Designing a minibinder against human cyclin-dependent kinases regulatory subunit 2

The target was human cyclin-dependent kinases regulatory subunit 2: MAHKQIYYSDKYFDEHYEYRHVMLPRELSKQVPKTHLMSEEEWRRLGVQQSLGWVHYMIHEPEPHILLFRRPLPKDQQK

The starting design was a minibinder of 83 residues: SLIEELIREFRERMRRSGGDFEREYNWILTLPPQLKLIARNSSDEEKERFIEAFKEIVREFGGSEEMVERVDRKFRWAFRALR

Predicted structure:
Amino acid sequence: MAHKQIYYSDKYFDEHYEYRHVMLPRELSKQVPKTHLMSEEEWRRLGVQQSLGWVHYMIHEPEPHILLFRRPLPKDQQK
Amino acid sequence: SLIEELIREFRERMRRSGGDFEREYNWILTLPPQLKLIARNSSDEEKERFIEAFKEIVREFGGSEEMVERVDRKFRWAFRALR
Repeated sequence: MAHKQIYYSDKYFDEHYEYRHVMLPRELSKQVPKTHLMSEEEWRRLGVQQSLGWVHYMIHEPEPHILLFRRPLPKDQQK
Repeated sequence: SLIEELIREFRERMRRSGGDFEREYNWILTLPPQLKLIARNSSDEEKERFIEAFKEIVREFGGSEEMVERVDRKFRWAFRALR
């Protein structure tokens, strides 16, 4: 049994963004759109709970139940 | 090189965890910044070597072919998507 609860990764970073991935349980994964990136309202409706500013920025095609999020770093950390 | 460093780190992580593939796959999922650099700065041959090294490490620690296929799909997708 892979996941019974929503898993939230630690954050990771590049020069411009902070990132996080979220892994949905199998039952919720069926509700993930295959053709568009989810709005904040859509992924909150699935039960994802995280602070403001996170953007579902890319569909993780190999395993669509893994949601890829990012948000901009503060300006003083960007190059 | 970054490729060699990540291969070495993955082997060490698999050794320390006793082959806990799910734990170490979660670490793999945190690598997009490094994978972006590899995608932009490495040849196709170097990317193939990277992928095959990770797959060999999964097998070395007793991973199933399903686990090997997950790693293969993840990295091939990533090198295409993170350019």

All structures and binding effects described here were computed, not measured.

The first trial made the edit W77I in helix 4 of the binder, where Trp77 lay against the target's loop residues Met58, His60, Glu61 and Pro62. The edit was predicted to weaken binding greatly, so the starting design remained the reference, meaning the best design so far and the basis for the next edit. The variant could not be placed reliably on the target. A compact, branched isoleucine probably could not cover the stretch of loop that the broad indole ring had spanned.

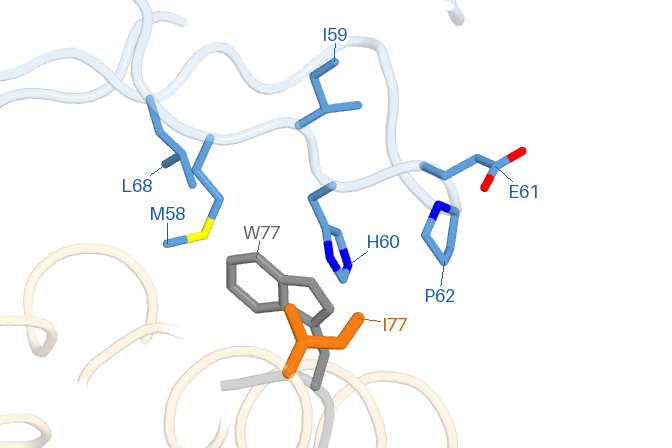
W77I is shown with the old side chain in gray, the new one in orange, and target residues Met58 to Pro62 and Leu68 in blue. Each close-up shows one of several predicted models, with close polar atoms joined by dashes; the text follows the consensus of the predictions, so the two can differ.

Trial 2 tested T30M in helix 2, where the binder's Thr30 touched the target's Tyr12. This edit was expected to enhance affinity, and it entered the reference. Met30 kept the contact with Tyr12 and also reached the target's Asp10. Methionine is long and flexible and sits well against aromatic rings, so it may have covered this surface more fully than threonine.

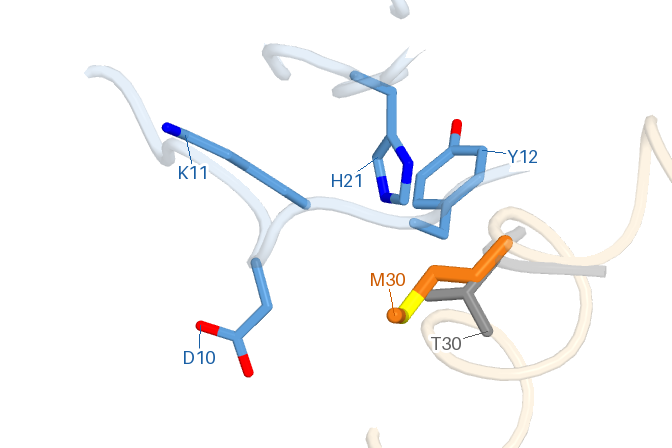
T30M is shown beside target residues Asp10, Lys11, Tyr12 and His21.

In trial 3, L29H replaced a helix 2 leucine that rested on the target's His21 and Ile66 and made a backbone hydrogen bond to its Tyr12. Binding was predicted to weaken sharply, and Leu29 stayed. Histidine preserved those contacts, but the binder's Asn26 lost the target's Tyr7, and its Pro32 lost Tyr12. The binder's Lys36 also came near the target's Arg70, another positive charge. A flat, polar ring in place of leucine may have disturbed the seating of the whole helix.

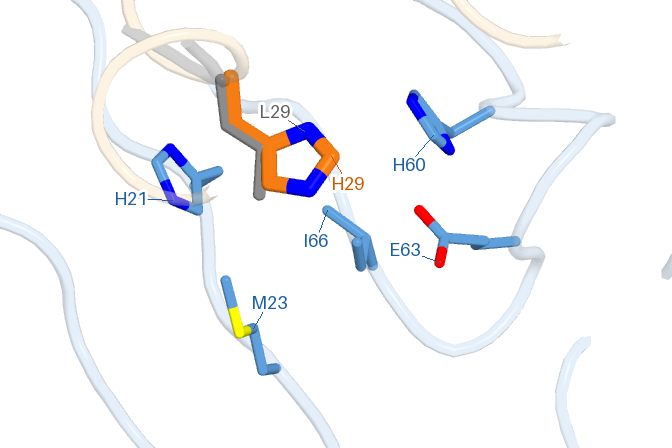
L29H appears among target residues His21, Met23, His60, Glu63 and Ile66.

Trial 4 made L29E, changing the same leucine over the target's His21 and Ile66. The edit was expected to reduce affinity severely and was dropped. No dependable binding arrangement emerged. Burying a charge beside Ile66 would be costly, and together with the histidine result this suggested a need for a nonpolar side chain.

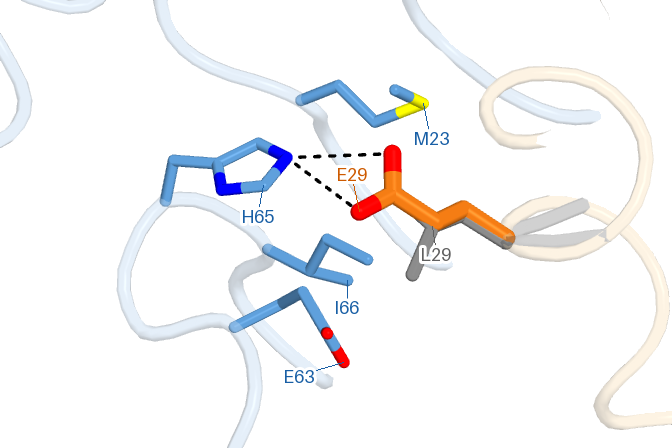
L29E is shown with the old binder laid onto the new pose, near target residues Met23, Glu63, His65 and Ile66.

Trial 5, W77Q, returned to the binder's tryptophan on the target loop from Met58 to Pro62. It was predicted to weaken binding by a wide margin, and the reference stood. The binder's position on the target became uncertain. Glutamine can donate a hydrogen bond, as tryptophan can, but it lacks the large ring surface that this loop seemed to need.

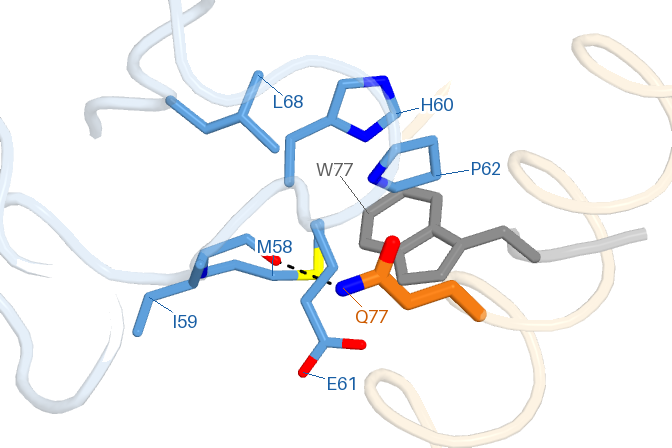
W77Q is drawn against target residues Met58 to Pro62 and Leu68.

Trial 6 introduced R73W in helix 4, where the binder's Arg73 only grazed the target's Pro62. A large reduction in affinity was expected, so arginine was retained. The variant gave no trustworthy model of the complex, and the faint original contact did not explain so large an effect.

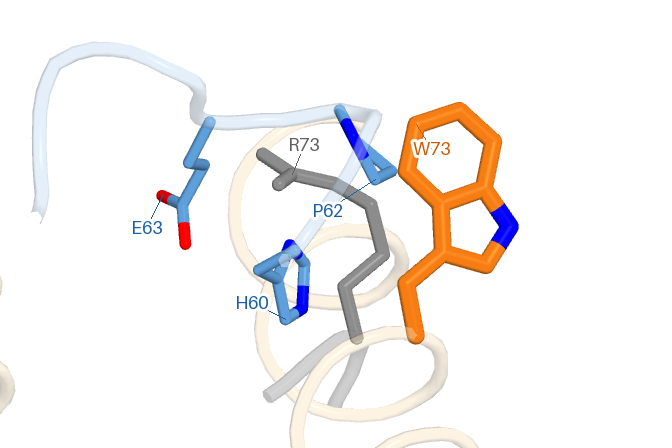
R73W is shown near target residues His60, Pro62 and Glu63.

In trial 7, P32K replaced a helix 2 proline that leaned on the target's Tyr12. The edit was predicted to strengthen binding and joined T30M in the reference. Lys32 lay against the target's Tyr19 and Tyr57 instead, while the binder's Leu29 lost its backbone hydrogen bond to Tyr12. The long hydrocarbon stem of lysine can lie along aromatic rings, and reaching these tyrosines probably outweighed what was given up.

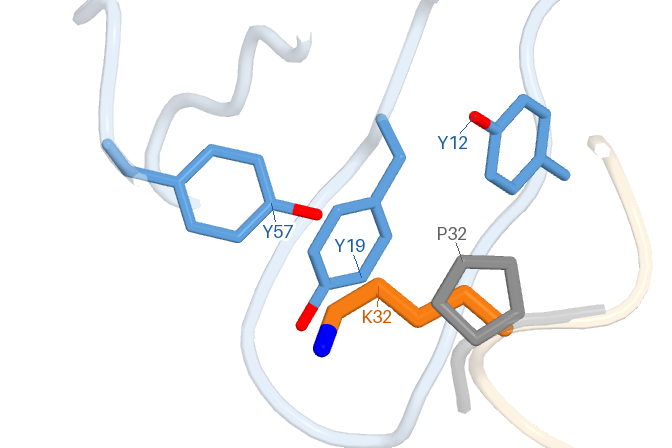
P32K appears with target residues Tyr12, Tyr19 and Tyr57.

Trial 8 made M30S at the binder's methionine beside the target's Asp10 and Tyr12. This was expected to reduce affinity, and Met30 was kept. Serine touched only Tyr12, as the original threonine had, which suggested that the longer reach of methionine was useful in this design.

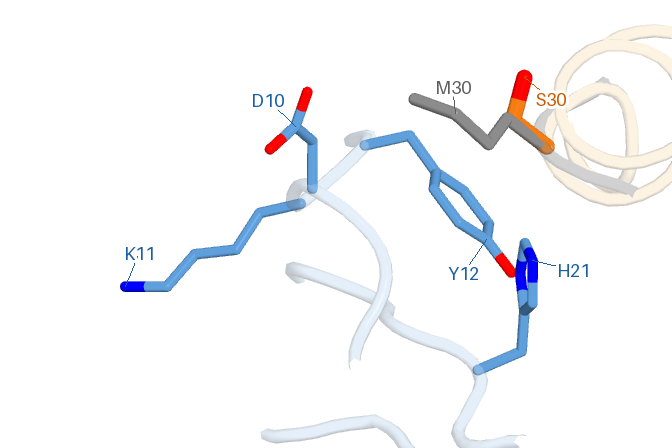
M30S is drawn beside target residues Asp10, Lys11, Tyr12 and His21.

Trial 9 tested N26I in helix 2, where the binder's Asn26 sat against the target's Tyr7. Much weaker binding was predicted, and the edit was discarded. The complex could no longer be modelled with confidence. Isoleucine is similar in size to asparagine but branches near the backbone and has no side-chain hydrogen bonding, so either the shape or the polarity of the amide may have mattered.

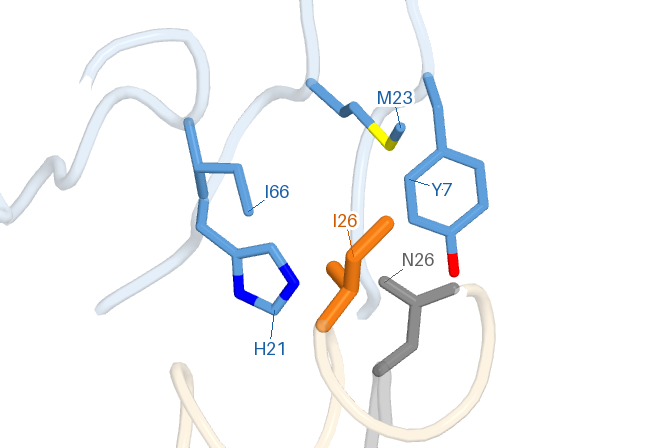
N26I is shown among target residues Tyr7, His21, Met23 and Ile66.

In trial 10, M30Q exchanged the binder's methionine on the target's Asp10 and Tyr12 for a polar residue of similar length. The edit was predicted to weaken binding, leaving the reference unchanged. Gln30 met Tyr12 but not Asp10. Length alone was apparently not enough, and the nonpolar character of methionine may have helped it settle on this surface.

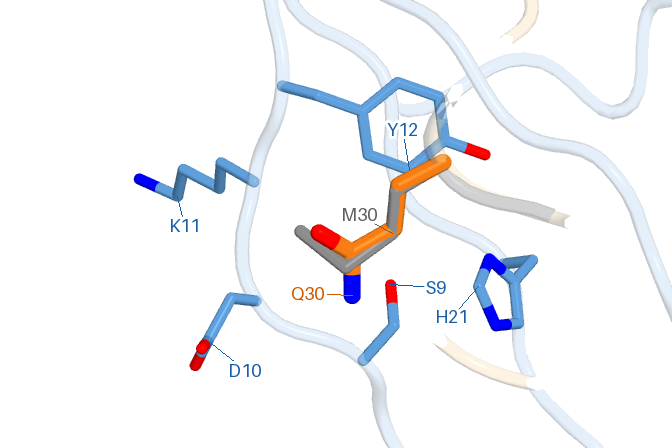
M30Q appears with target residues Ser9 to Tyr12 and His21.

Trial 11 repeated R73W, now in a binder carrying Lys32, with Arg73 still just brushing the target's Pro62. The edit was again expected to reduce affinity greatly and was not kept. As before, no reliable placement was found. The contacts offered no explanation, though a bulky ring one turn from the binder's Trp77 might have interfered with the way helix 4 met the loop.

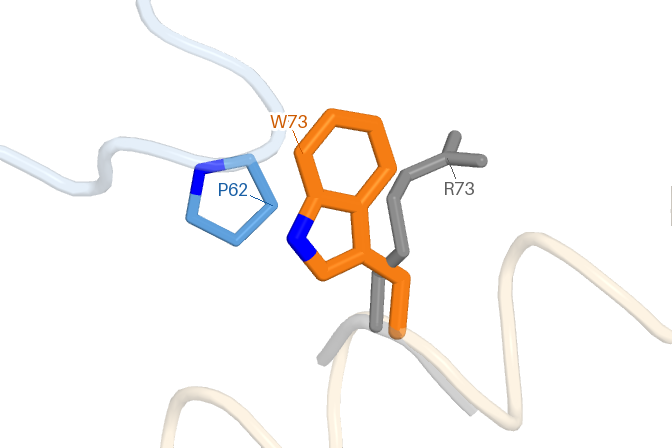
R73W is drawn next to the target's Pro62.

Trial 12 made W77F, putting a smaller aromatic ring where the binder's tryptophan covered the target's Met58, His60, Glu61 and Pro62. Binding was predicted to weaken markedly, so Trp77 remained. The variant had no well-defined position on the target. Aromatic character alone did not seem to suffice, which pointed to the size and shape of the indole, or perhaps its ring nitrogen.

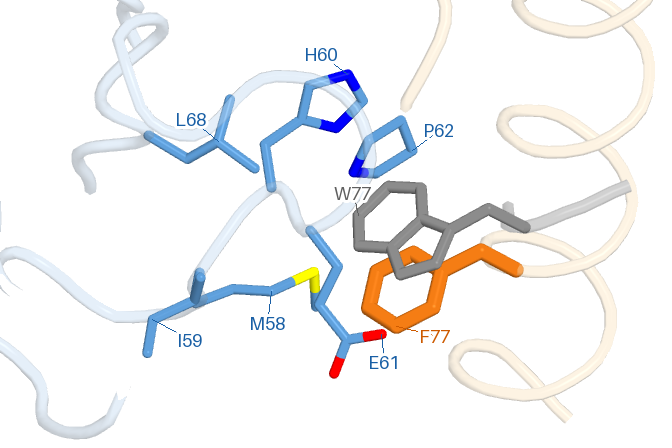
W77F is shown against target residues Met58 to Pro62 and Leu68.

In trial 13, R70K changed the helix 4 arginine that formed a salt bridge with the target's Glu63. This edit was expected to reduce affinity steeply, and the reference held. Lys70 still touched Glu63 but no longer formed the bridge. The binder's Leu29 gained the target's His60, its Ala81 took over from its Leu82 against the target's Met58, and its Trp77 lost the target's Glu61. Since the charge was unchanged, the reach and forked geometry of arginine were probably what had kept this region aligned.

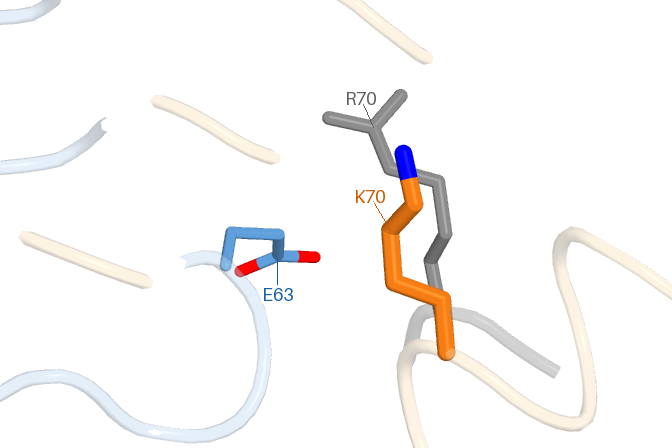
R70K appears beside the target's Glu63.

Trial 14 tested W77R at the binder's tryptophan on the target loop from Met58 to Pro62. Far weaker binding was predicted, and the edit was set aside. No convincing complex was obtained. Arginine has a flat end group and could in principle pair with the target's Glu61, but like isoleucine, glutamine and phenylalanine it apparently could not reproduce the fit of the indole.

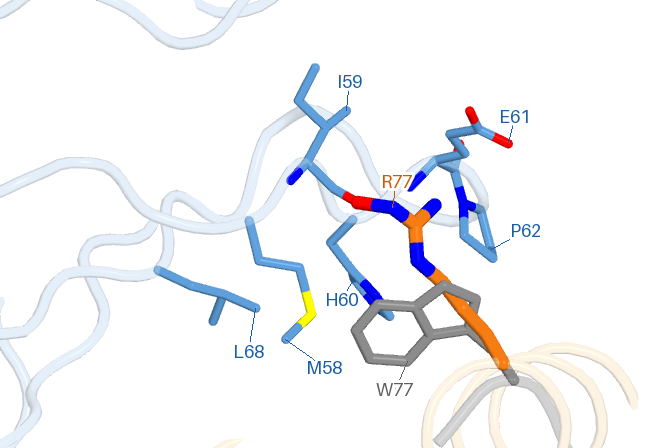
W77R is drawn with target residues Met58 to Pro62 and Leu68.

Trial 15 made P33A in helix 2, where the binder's Pro33 contacted the target's strand residues Tyr12, Phe13 and Asp14. The edit was expected to enhance affinity and was carried forward with T30M and P32K. Ala33 made only a glancing contact with Phe13, so the contacts did not account for the gain. Alanine favors helices and restores the backbone amide hydrogen that proline lacks, which may have let this segment take a more suitable shape.

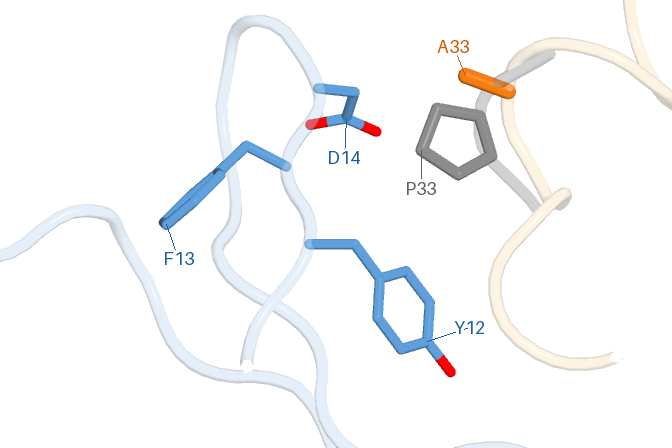
P33A is shown beside target residues Tyr12, Phe13 and Asp14.

In trial 16, M30S was tried in the binder that now carried Ala33, with Met30 still against the target's Asp10 and Tyr12. Predicted binding was essentially unchanged, and the reference kept methionine. Serine again touched only Tyr12. The same loss of contact had accompanied weaker predicted binding in trial 8, so the value of methionine seemed to depend on the surrounding sequence.

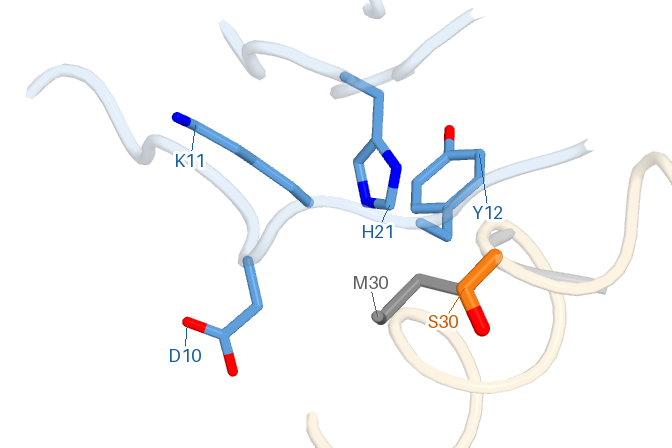
M30S appears near target residues Asp10, Lys11, Tyr12 and His21.

Trial 17 introduced K32W in helix 2, where the binder's Lys32 by this stage rested only on the target's Tyr19. The edit was predicted to strengthen binding slightly, and the variant became the reference. Trp32 kept Tyr19 and added the target's Met58. Nearby, the binder's Lys36 gained a salt bridge with the target's Asp14 and a hydrogen bond to Tyr19. The small benefit could have come from the broader nonpolar surface, from these polar contacts, or from both.

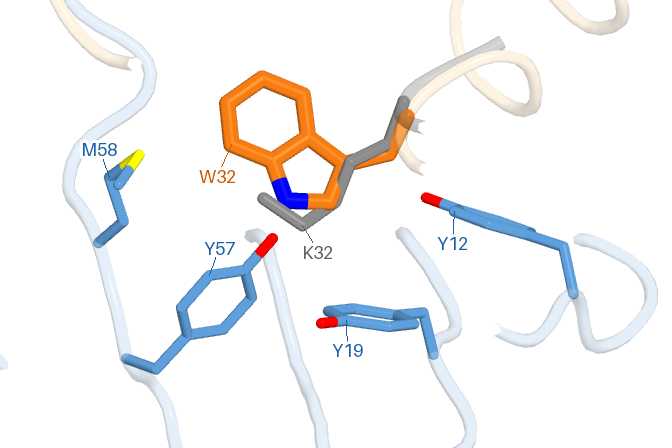
K32W is drawn among target residues Tyr12, Tyr19, Tyr57 and Met58.

Trial 18 tested A33S at the helix 2 alanine, which now lay against the target's Asp14. Affinity was expected to fall, and Ala33 stayed. Ser33 kept that contact and added a hydrogen bond to the backbone of the target's Phe13. The new bond may not have repaid the cost of stripping water from the hydroxyl, or the lower helix preference of serine.

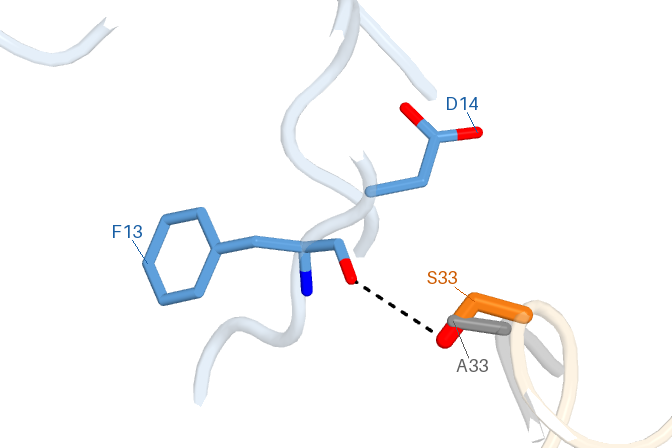
A33S is shown with target residues Phe13 and Asp14.

The best design overall came from trial 17 and carried T30M+P32W+P33A relative to the start. Together, these edits were predicted to strengthen binding greatly, and the interface was modelled with confidence.

Its sequence was: SLIEELIREFRERMRRSGGDFEREYNWILMLWAQLKLIARNSSDEEKERFIEAFKEIVREFGGSEEMVERVDRKFRWAFRALR

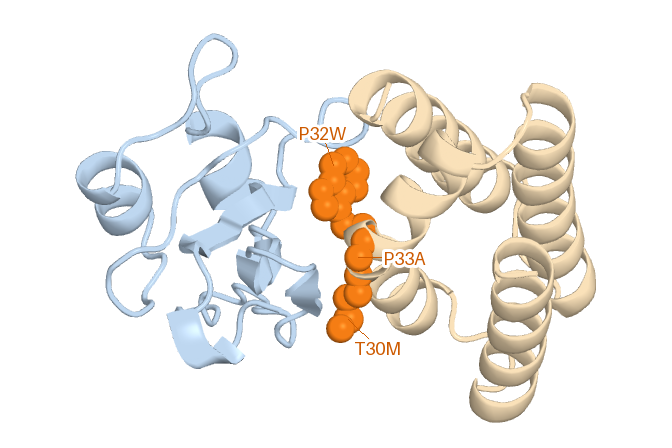
The final complex is shown with the target in pale blue, the binder in pale orange, and the side chains of T30M+P32W+P33A as orange spheres.

Against this target, the predictions favored a binder that engaged through helices 2 and 4. In helix 4, they favored tryptophan at position 77 across the target loop from Met58 to Pro62, and arginine at position 70 paired with the target's Glu63. In helix 2, they favored a nonpolar leucine at position 29 over the target's His21 and Ile66, and asparagine at position 26, which in the final model formed hydrogen bonds to the target's Tyr7 and His21. The binder's Tyr25 and Lys74 also met the target, at Glu63 and His60 respectively, but were never varied.

The predicted gains all lay in helix 2. Position 32 favored a long or large side chain that reached the target's Tyr19, with tryptophan slightly ahead of lysine and accompanied by a salt bridge from the binder's Lys36 to the target's Asp14. Position 33 favored alanine over proline or serine. Position 30 favored methionine against the target's Asp10 and Tyr12, although serine did about as well once Ala33 was present. The predictions argued against polar or charged residues at position 29, isoleucine at 26 and tryptophan at 73, and against even such conservative replacements as phenylalanine at 77 or lysine at 70.